# Designing a minibinder against an HNH endonuclease

The target is an HNH endonuclease from Bacillales, possibly a single domain of it.

Target sequence: MSNLTKETFTKCINLLKQVAKQNELSELVISSKDVHKLVGGYPGKDHRMPVCCDAMYDAMSDKDEILEKPPKDKGASLKIKYYL

Starting binder sequence: NSEELKRLILKKTIEINGKKYEIPLDADFEDEEAIEEFKKNLDEIKEEVEKDPEEFKEFKEAVEELKKVPVGKENILAKAAVLLQLELIIEELN

A model of the two together, with the target as the first chain:
């Protein structure tokens, strides 16, 4: 079942961080396109990219960095570096 | 060959109701055939664990063991995607 909610996008981001940390990475660079593809429903006309981006912004701490910012803040080119 | 052996290590098997399902931790998300086969396995896994609370309990334990399987940096997306889909089955059936 594909569930395109903020909760599901958040769960995906947390799993990415968990797996990266278990592999002893100090940082994780991911794009909104990657997260949405992993959750499902992207590409597609009914995608929820703004919700995906909201989850990515909400998962940031003060030390994390926005590497690429789409023109309207919530597009497929959003790229964030999360420090682990 | 050492490279093929390493790839076999990244494929784990879960047994449910006497049926074995291969869980690839190195899945290529651009490979449509691999994705379609995995989706079929997810549907079958869900059907089998719905039948028996003890199988569902064992499935949840198997997912926790999968979280512990080390992967390389190149497989982080694949492992996270697989874990997400398995967690969604657990969430739906709880």
């Amino acid at each position: 079942m594909s569930n395109l909610t903020k909760e599901t996008f958040t769960k995906c981001i947390n799993l990415l961080k968990q797996v990266a940390k278990q592999n002893e990475l100090s940082e994780l660079v991911i794009s909104s396109k990657d997260v949405h593809k992993l959750v499902g429903g992207y590409p597609g006309k009914d995608h929820r990219m703004p919700v995906c981006c909201d989850a990515m912004y909400d998962a940031m701490s003060d030390k994390d960095e926005i590497l690429e910012k789409p023109p309207k803040d919530k597009g497929a080119s959003l790229k964030i570096k999360y420090y682990l | 060959n050492s490279e093929e052996l390493k790839r076999l290590i990244l494929k784990k098997t879960i047994e449910i109701n006497g049926k074995k399902y291969e869980i690839p931790l190195d899945a290529d998300f651009e490979d449509e055939e691999a994705i379609e086969e995995f989706k079929k396995n997810l549907d079958e896994i869900k059907e089998e664990v719905e039948k028996d609370p003890e199988e569902f309990k064992e499935f949840k334990e198997a997912v926790e063991e999968l979280k512990k399987v080390p992967v390389g940096k190149e497989n982080i997306l694949a492992k996270a995607a697989v874990l997400l889909q398995l967690e969604l089955i657990i969430e739906e059936l709880n």

All structures and binding changes here are computed predictions, not experimental observations.

## 1. L84V

Binder L84, in helix 4, rests against target K11, C12, L15 and V39. Would L84V hurt binding relative to the parent sequence (the best design so far)?

Yes, it is predicted to hurt. Valine keeps C12 and L15 but loses K11 and V39, and neighbouring binder residues also lose hydrophobic contacts. It is probably too short to fill this site.

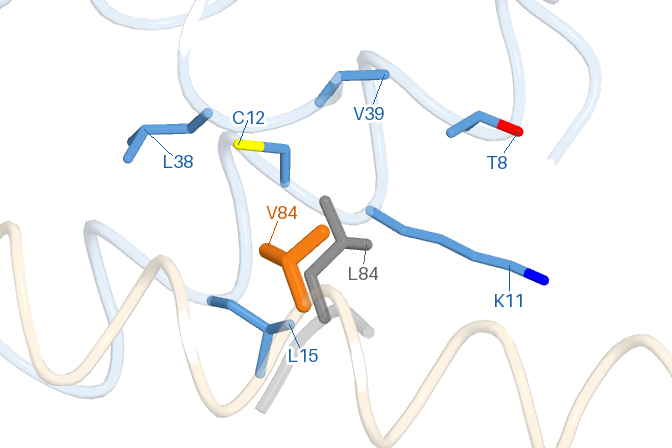
L84V near target K11, C12, L15 and V39, with the old side chain gray, the new one orange and target residues blue. The close-ups each come from a single predicted structure, whose polar contacts are dashed; some don't hold up in repeat predictions, and the text doesn't count them.

## 2. L88A

Binder L88, one helical turn further on, only grazes target T8. Is the L88A mutant worth pursuing?

No, it is predicted to bind worse. Alanine makes no lasting contact, and binder I76, L77 and A80 each lose some packing, despite gains elsewhere. The leucine may help seat helix 4.

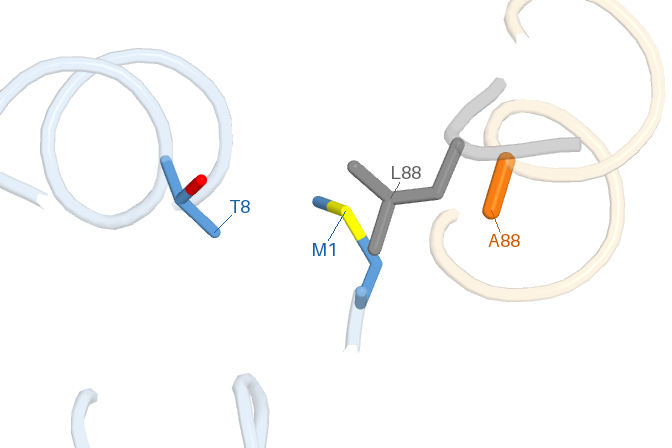
L88A near target M1 and T8.

## 3. K73Y

Binder K73 lies in a loop, against target L25. True or false: K73Y binds less tightly than the parent sequence.

True, according to the prediction. Tyrosine still meets L25, so the contacts do not explain the loss.

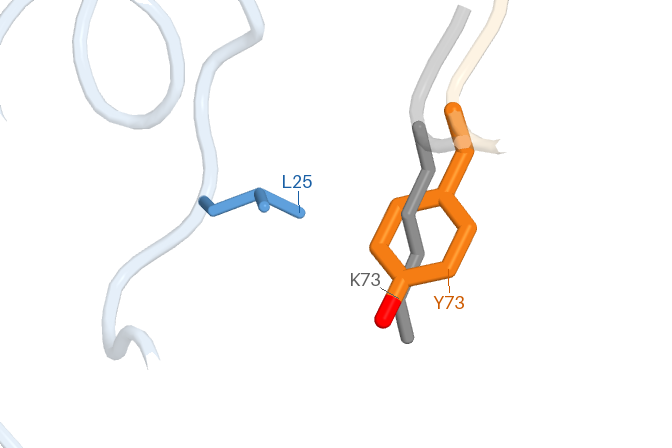
K73Y beside target L25.

## 4. A81R

Binder A81, in helix 4, sits against target L38. Does A81R favour or disfavour binding?

It strongly disfavours binding in the model. Arginine still touches L38, but the binder repositions and its E30 loses a salt bridge to target K37. There is probably too little room for a long, charged side chain.

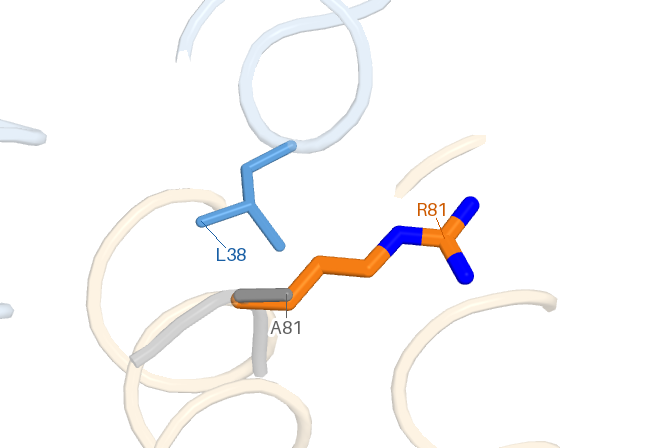
A81R beside target L38.

## 5. E91I

Binder E91, in helix 4, forms a salt bridge with target K11 but lies near the like-charged target E7. Would E91I hurt binding?

Yes, weaker binding is expected. Isoleucine leans on K11 without pairing with its charge. The salt bridge seems to be worth more than relief from any repulsion by E7.

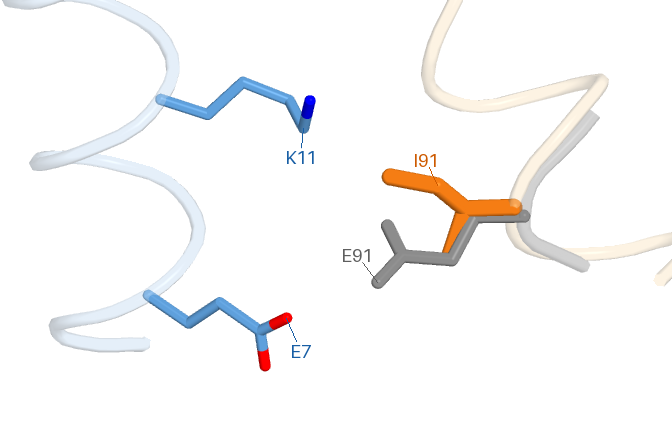
E91I near target E7 and K11.

## 6. L77M

Binder L77, in helix 4, contacts target L16 and L38. Is L77M worth pursuing?

Yes, it is predicted to bind better, and it becomes the parent sequence. Methionine keeps L38 and trades L16 for target D34. A longer, unbranched side chain may suit this edge between hydrophobic and charged surface.

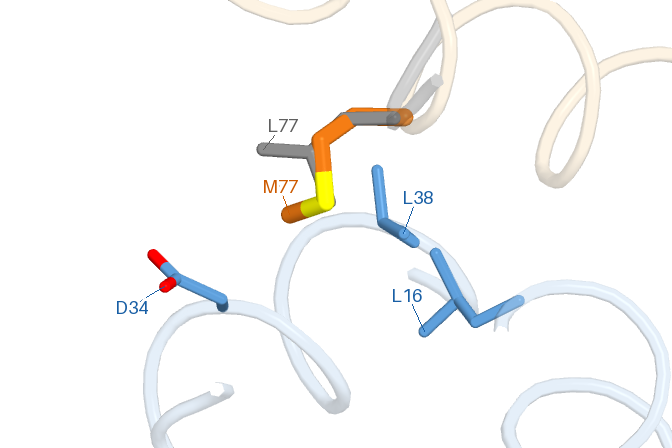
L77M among target L16, D34 and L38.

## 7. K60R

Binder K60, in helix 3, has no persistent contact with the target. True or false: K60R binds less tightly than the parent sequence.

False; predicted binding is roughly equal, and K60 stays. Arginine also stays clear of the target, which likely explains the lack of effect.

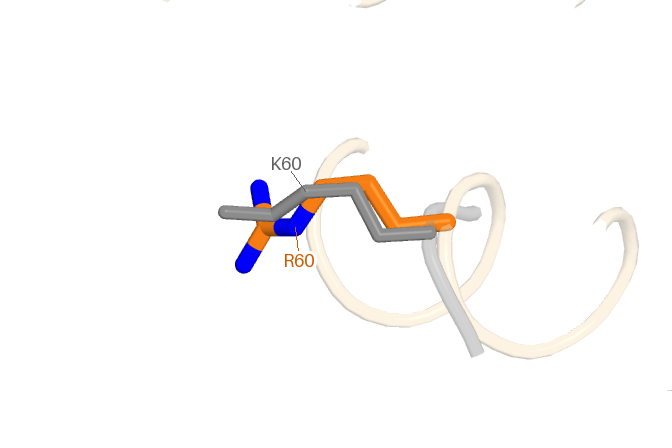
K60R, with no target residue close enough to draw.

## 8. M77K

Binder M77 lies against target D34 and L38. Does M77K favour or disfavour binding?

It favours binding in the model, and the parent sequence now carries K77. Lysine keeps both contacts, reaches target I30 and forms a salt bridge with D34. Its hydrocarbon stem can pack much as methionine does, while the charged tip probably supplies the gain.

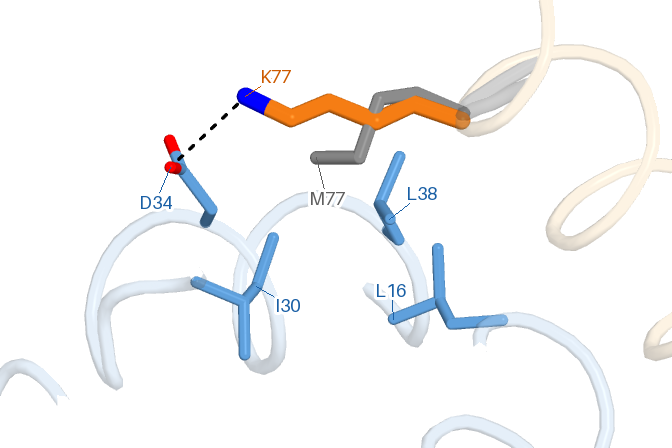
M77K among target L16, I30, D34 and L38.

## 9. E30D

Binder E30, in a loop, forms a salt bridge with target K37. Would E30D hurt binding?

Yes, the predicted loss is large. Aspartate makes no lasting contact, and the binder settles differently, losing backbone hydrogen bonds to target Q22 and N23 and its contact with L25. The charge is unchanged, but a side chain one carbon shorter apparently cannot reach K37.

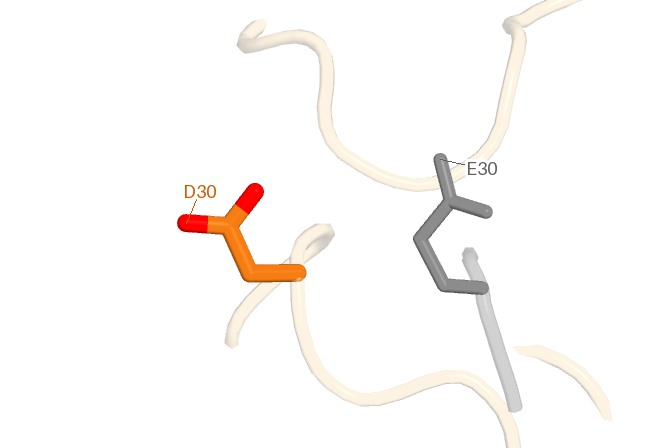
E30D, with the old binder overlaid on the new pose and no target residue close enough to draw.

## 10. Q85N

Binder Q85, in helix 4, brushes target S2, L38 and V39. Is Q85N worth pursuing?

No, it is expected to bind worse. Asparagine loses even these light contacts, suggesting that the amide needs glutamine's reach.

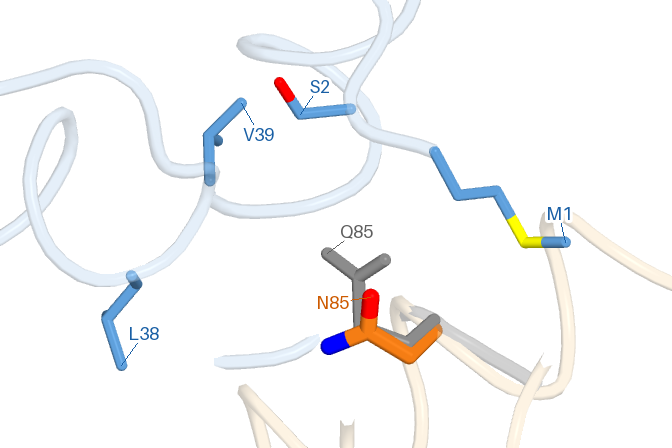
Q85N near target M1, S2, L38 and V39.

## 11. A81G

Binder A81 presses its methyl group against target L38. True or false: A81G binds less tightly than the parent sequence.

False; it is predicted to bind more tightly, and G81 is carried forward. Glycine only skims L38, but binder Q85 now hydrogen-bonds to that residue's backbone and binder E30 lies more closely along target K37. Binder K77 exchanges target I30 and L38 for L16.

Although glycine usually destabilises helices, removing the methyl may let this one sit closer. Limited room would also account for the A81R result.

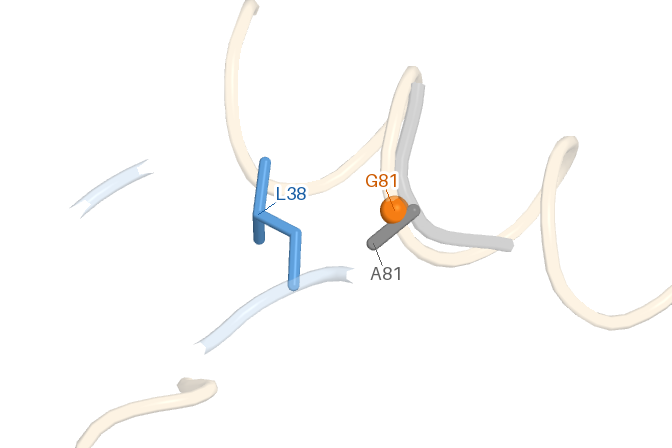
A81G beside target L38.

## 12. K73E

Binder K73 touches target L25 and by now also makes a backbone hydrogen bond with target N23. Does K73E favour or disfavour binding?

It does neither in the model, so K73 stays. Glutamate keeps L25, though the hydrogen bond is lost. Charge seems unimportant here, and the earlier tyrosine may have been too bulky or rigid.

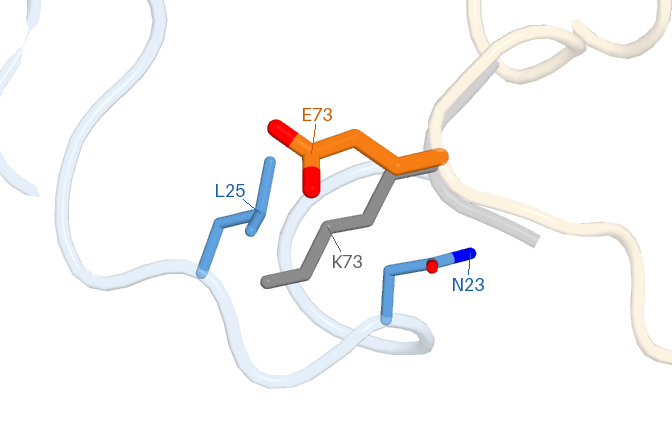
K73E near target N23 and L25.

## 13. K67R

Binder K67, in helix 3, makes a backbone hydrogen bond with target Q22. Would K67R hurt binding?

No, it is predicted to have no real effect, and the parent sequence stands. Arginine keeps the bond, plausibly because a backbone interaction depends little on the side chain.

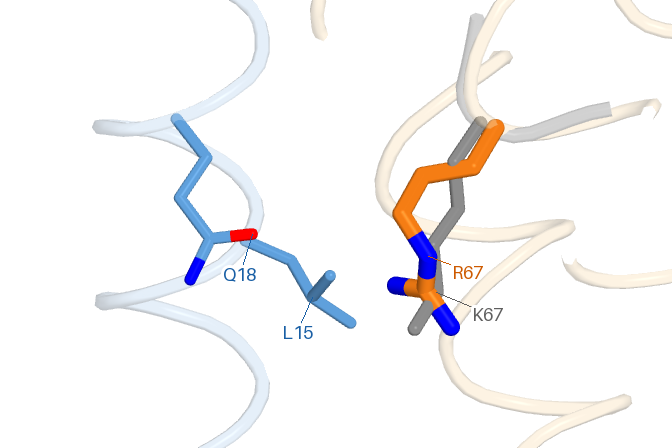
K67R near target L15 and Q18.

## 14. E92Q

Binder E92, near the end of helix 4, makes no regular contact with the target. Is E92Q worth pursuing?

Not for binding, which is predicted to be about the same, so E92 stays. Glutamine only grazes target M1, probably too lightly to matter.

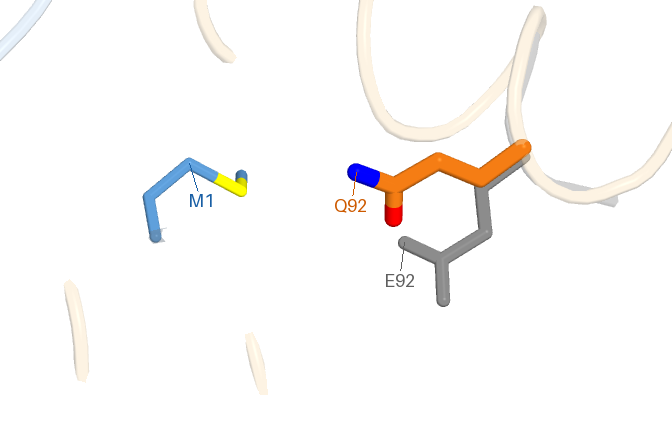
E92Q near target M1.

## 15. L84Q

Binder L84 nestles among target K11, C12, L15 and V39. True or false: L84Q binds less tightly than the parent sequence.

True, and by a large predicted margin. Glutamine keeps C12, L15 and V39 but loses K11, while binder L88 leaves target T8. Burying a polar amide in this largely hydrophobic site is probably costly. Together with L84V, this suggests that both size and nonpolar character matter.

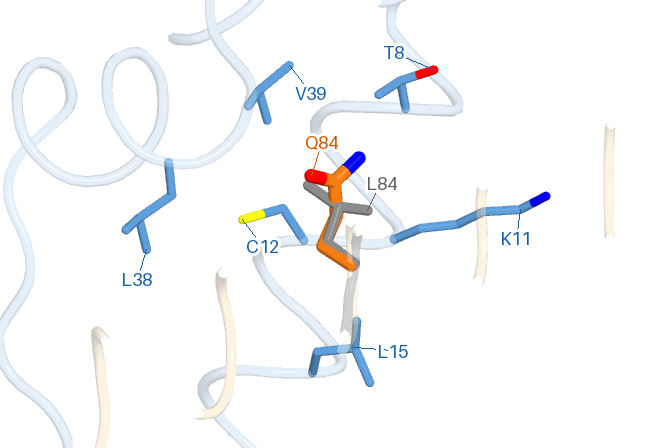
L84Q among target T8, K11, C12, L15, L38 and V39.

## 16. K67Q

Binder K67 meets target Q22 through a backbone hydrogen bond. Does K67Q favour or disfavour binding?

Neither, in the prediction, and K67 stays. Glutamine preserves the bond and adds a contact with target Q18, to no clear benefit. As with arginine, side-chain identity appears to matter little.

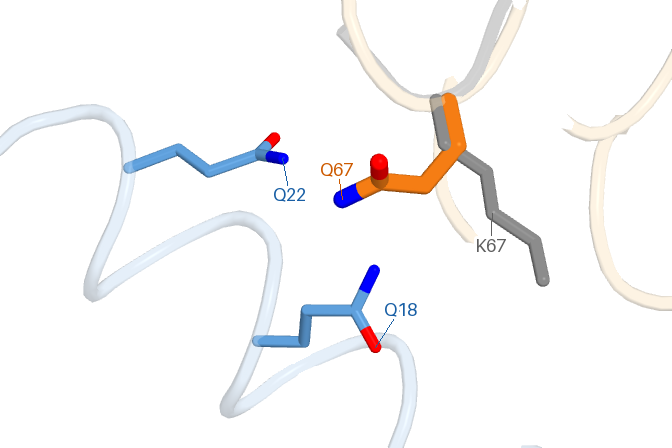
K67Q near target Q18 and Q22.

## What this target wants from a binder

The best design is the A81G mutant of trial 11, which carries L77K/A81G relative to the start. It has a confidently modelled interface and is predicted to bind far better than the starting binder.

Final binder sequence: NSEELKRLILKKTIEINGKKYEIPLDADFEDEEAIEEFKKNLDEIKEEVEKDPEEFKEFKEAVEELKKVPVGKENIKAKAGVLLQLELIIEELN

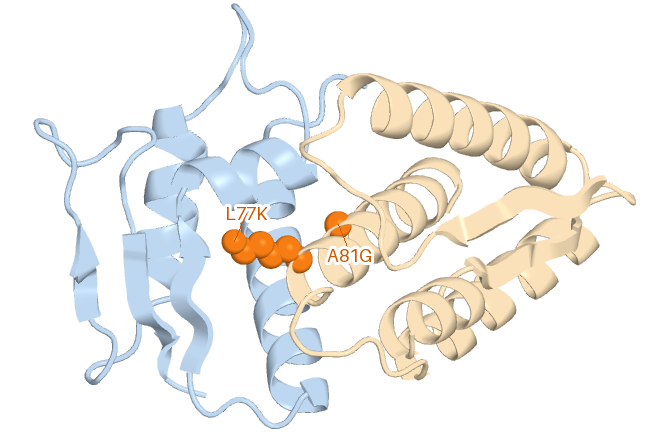
The final complex, with the target pale blue, the binder pale orange and side chains that differ from the start as orange spheres.

The predictions favour a hydrophobic face on binder helix 4, with I76, A80, L83 and L84 covering the target surface around C12, L15, L16, V19 and V39. Leucine is preferred at binder positions 84 and 88, and glycine at 81, opposite target L38.

Around this core, they favour polar side chains long enough to reach their partners. Binder K77 pairs with target D34, binder E30 with target K37, and binder Q85 with the backbone of target L38 and V39. Glutamate at binder position 91, near target K11, is also worth keeping. Binder positions 60, 67 and 92 tolerate the substitutions tried, and 73 accepts either charge.

The predictions argue against tyrosine at binder position 73, isoleucine at 91 and shorter side chains at 84, 85 or 88. Above all, they warn against a bulky, charged residue at 81, a polar one at 84 and a shortened acid at 30.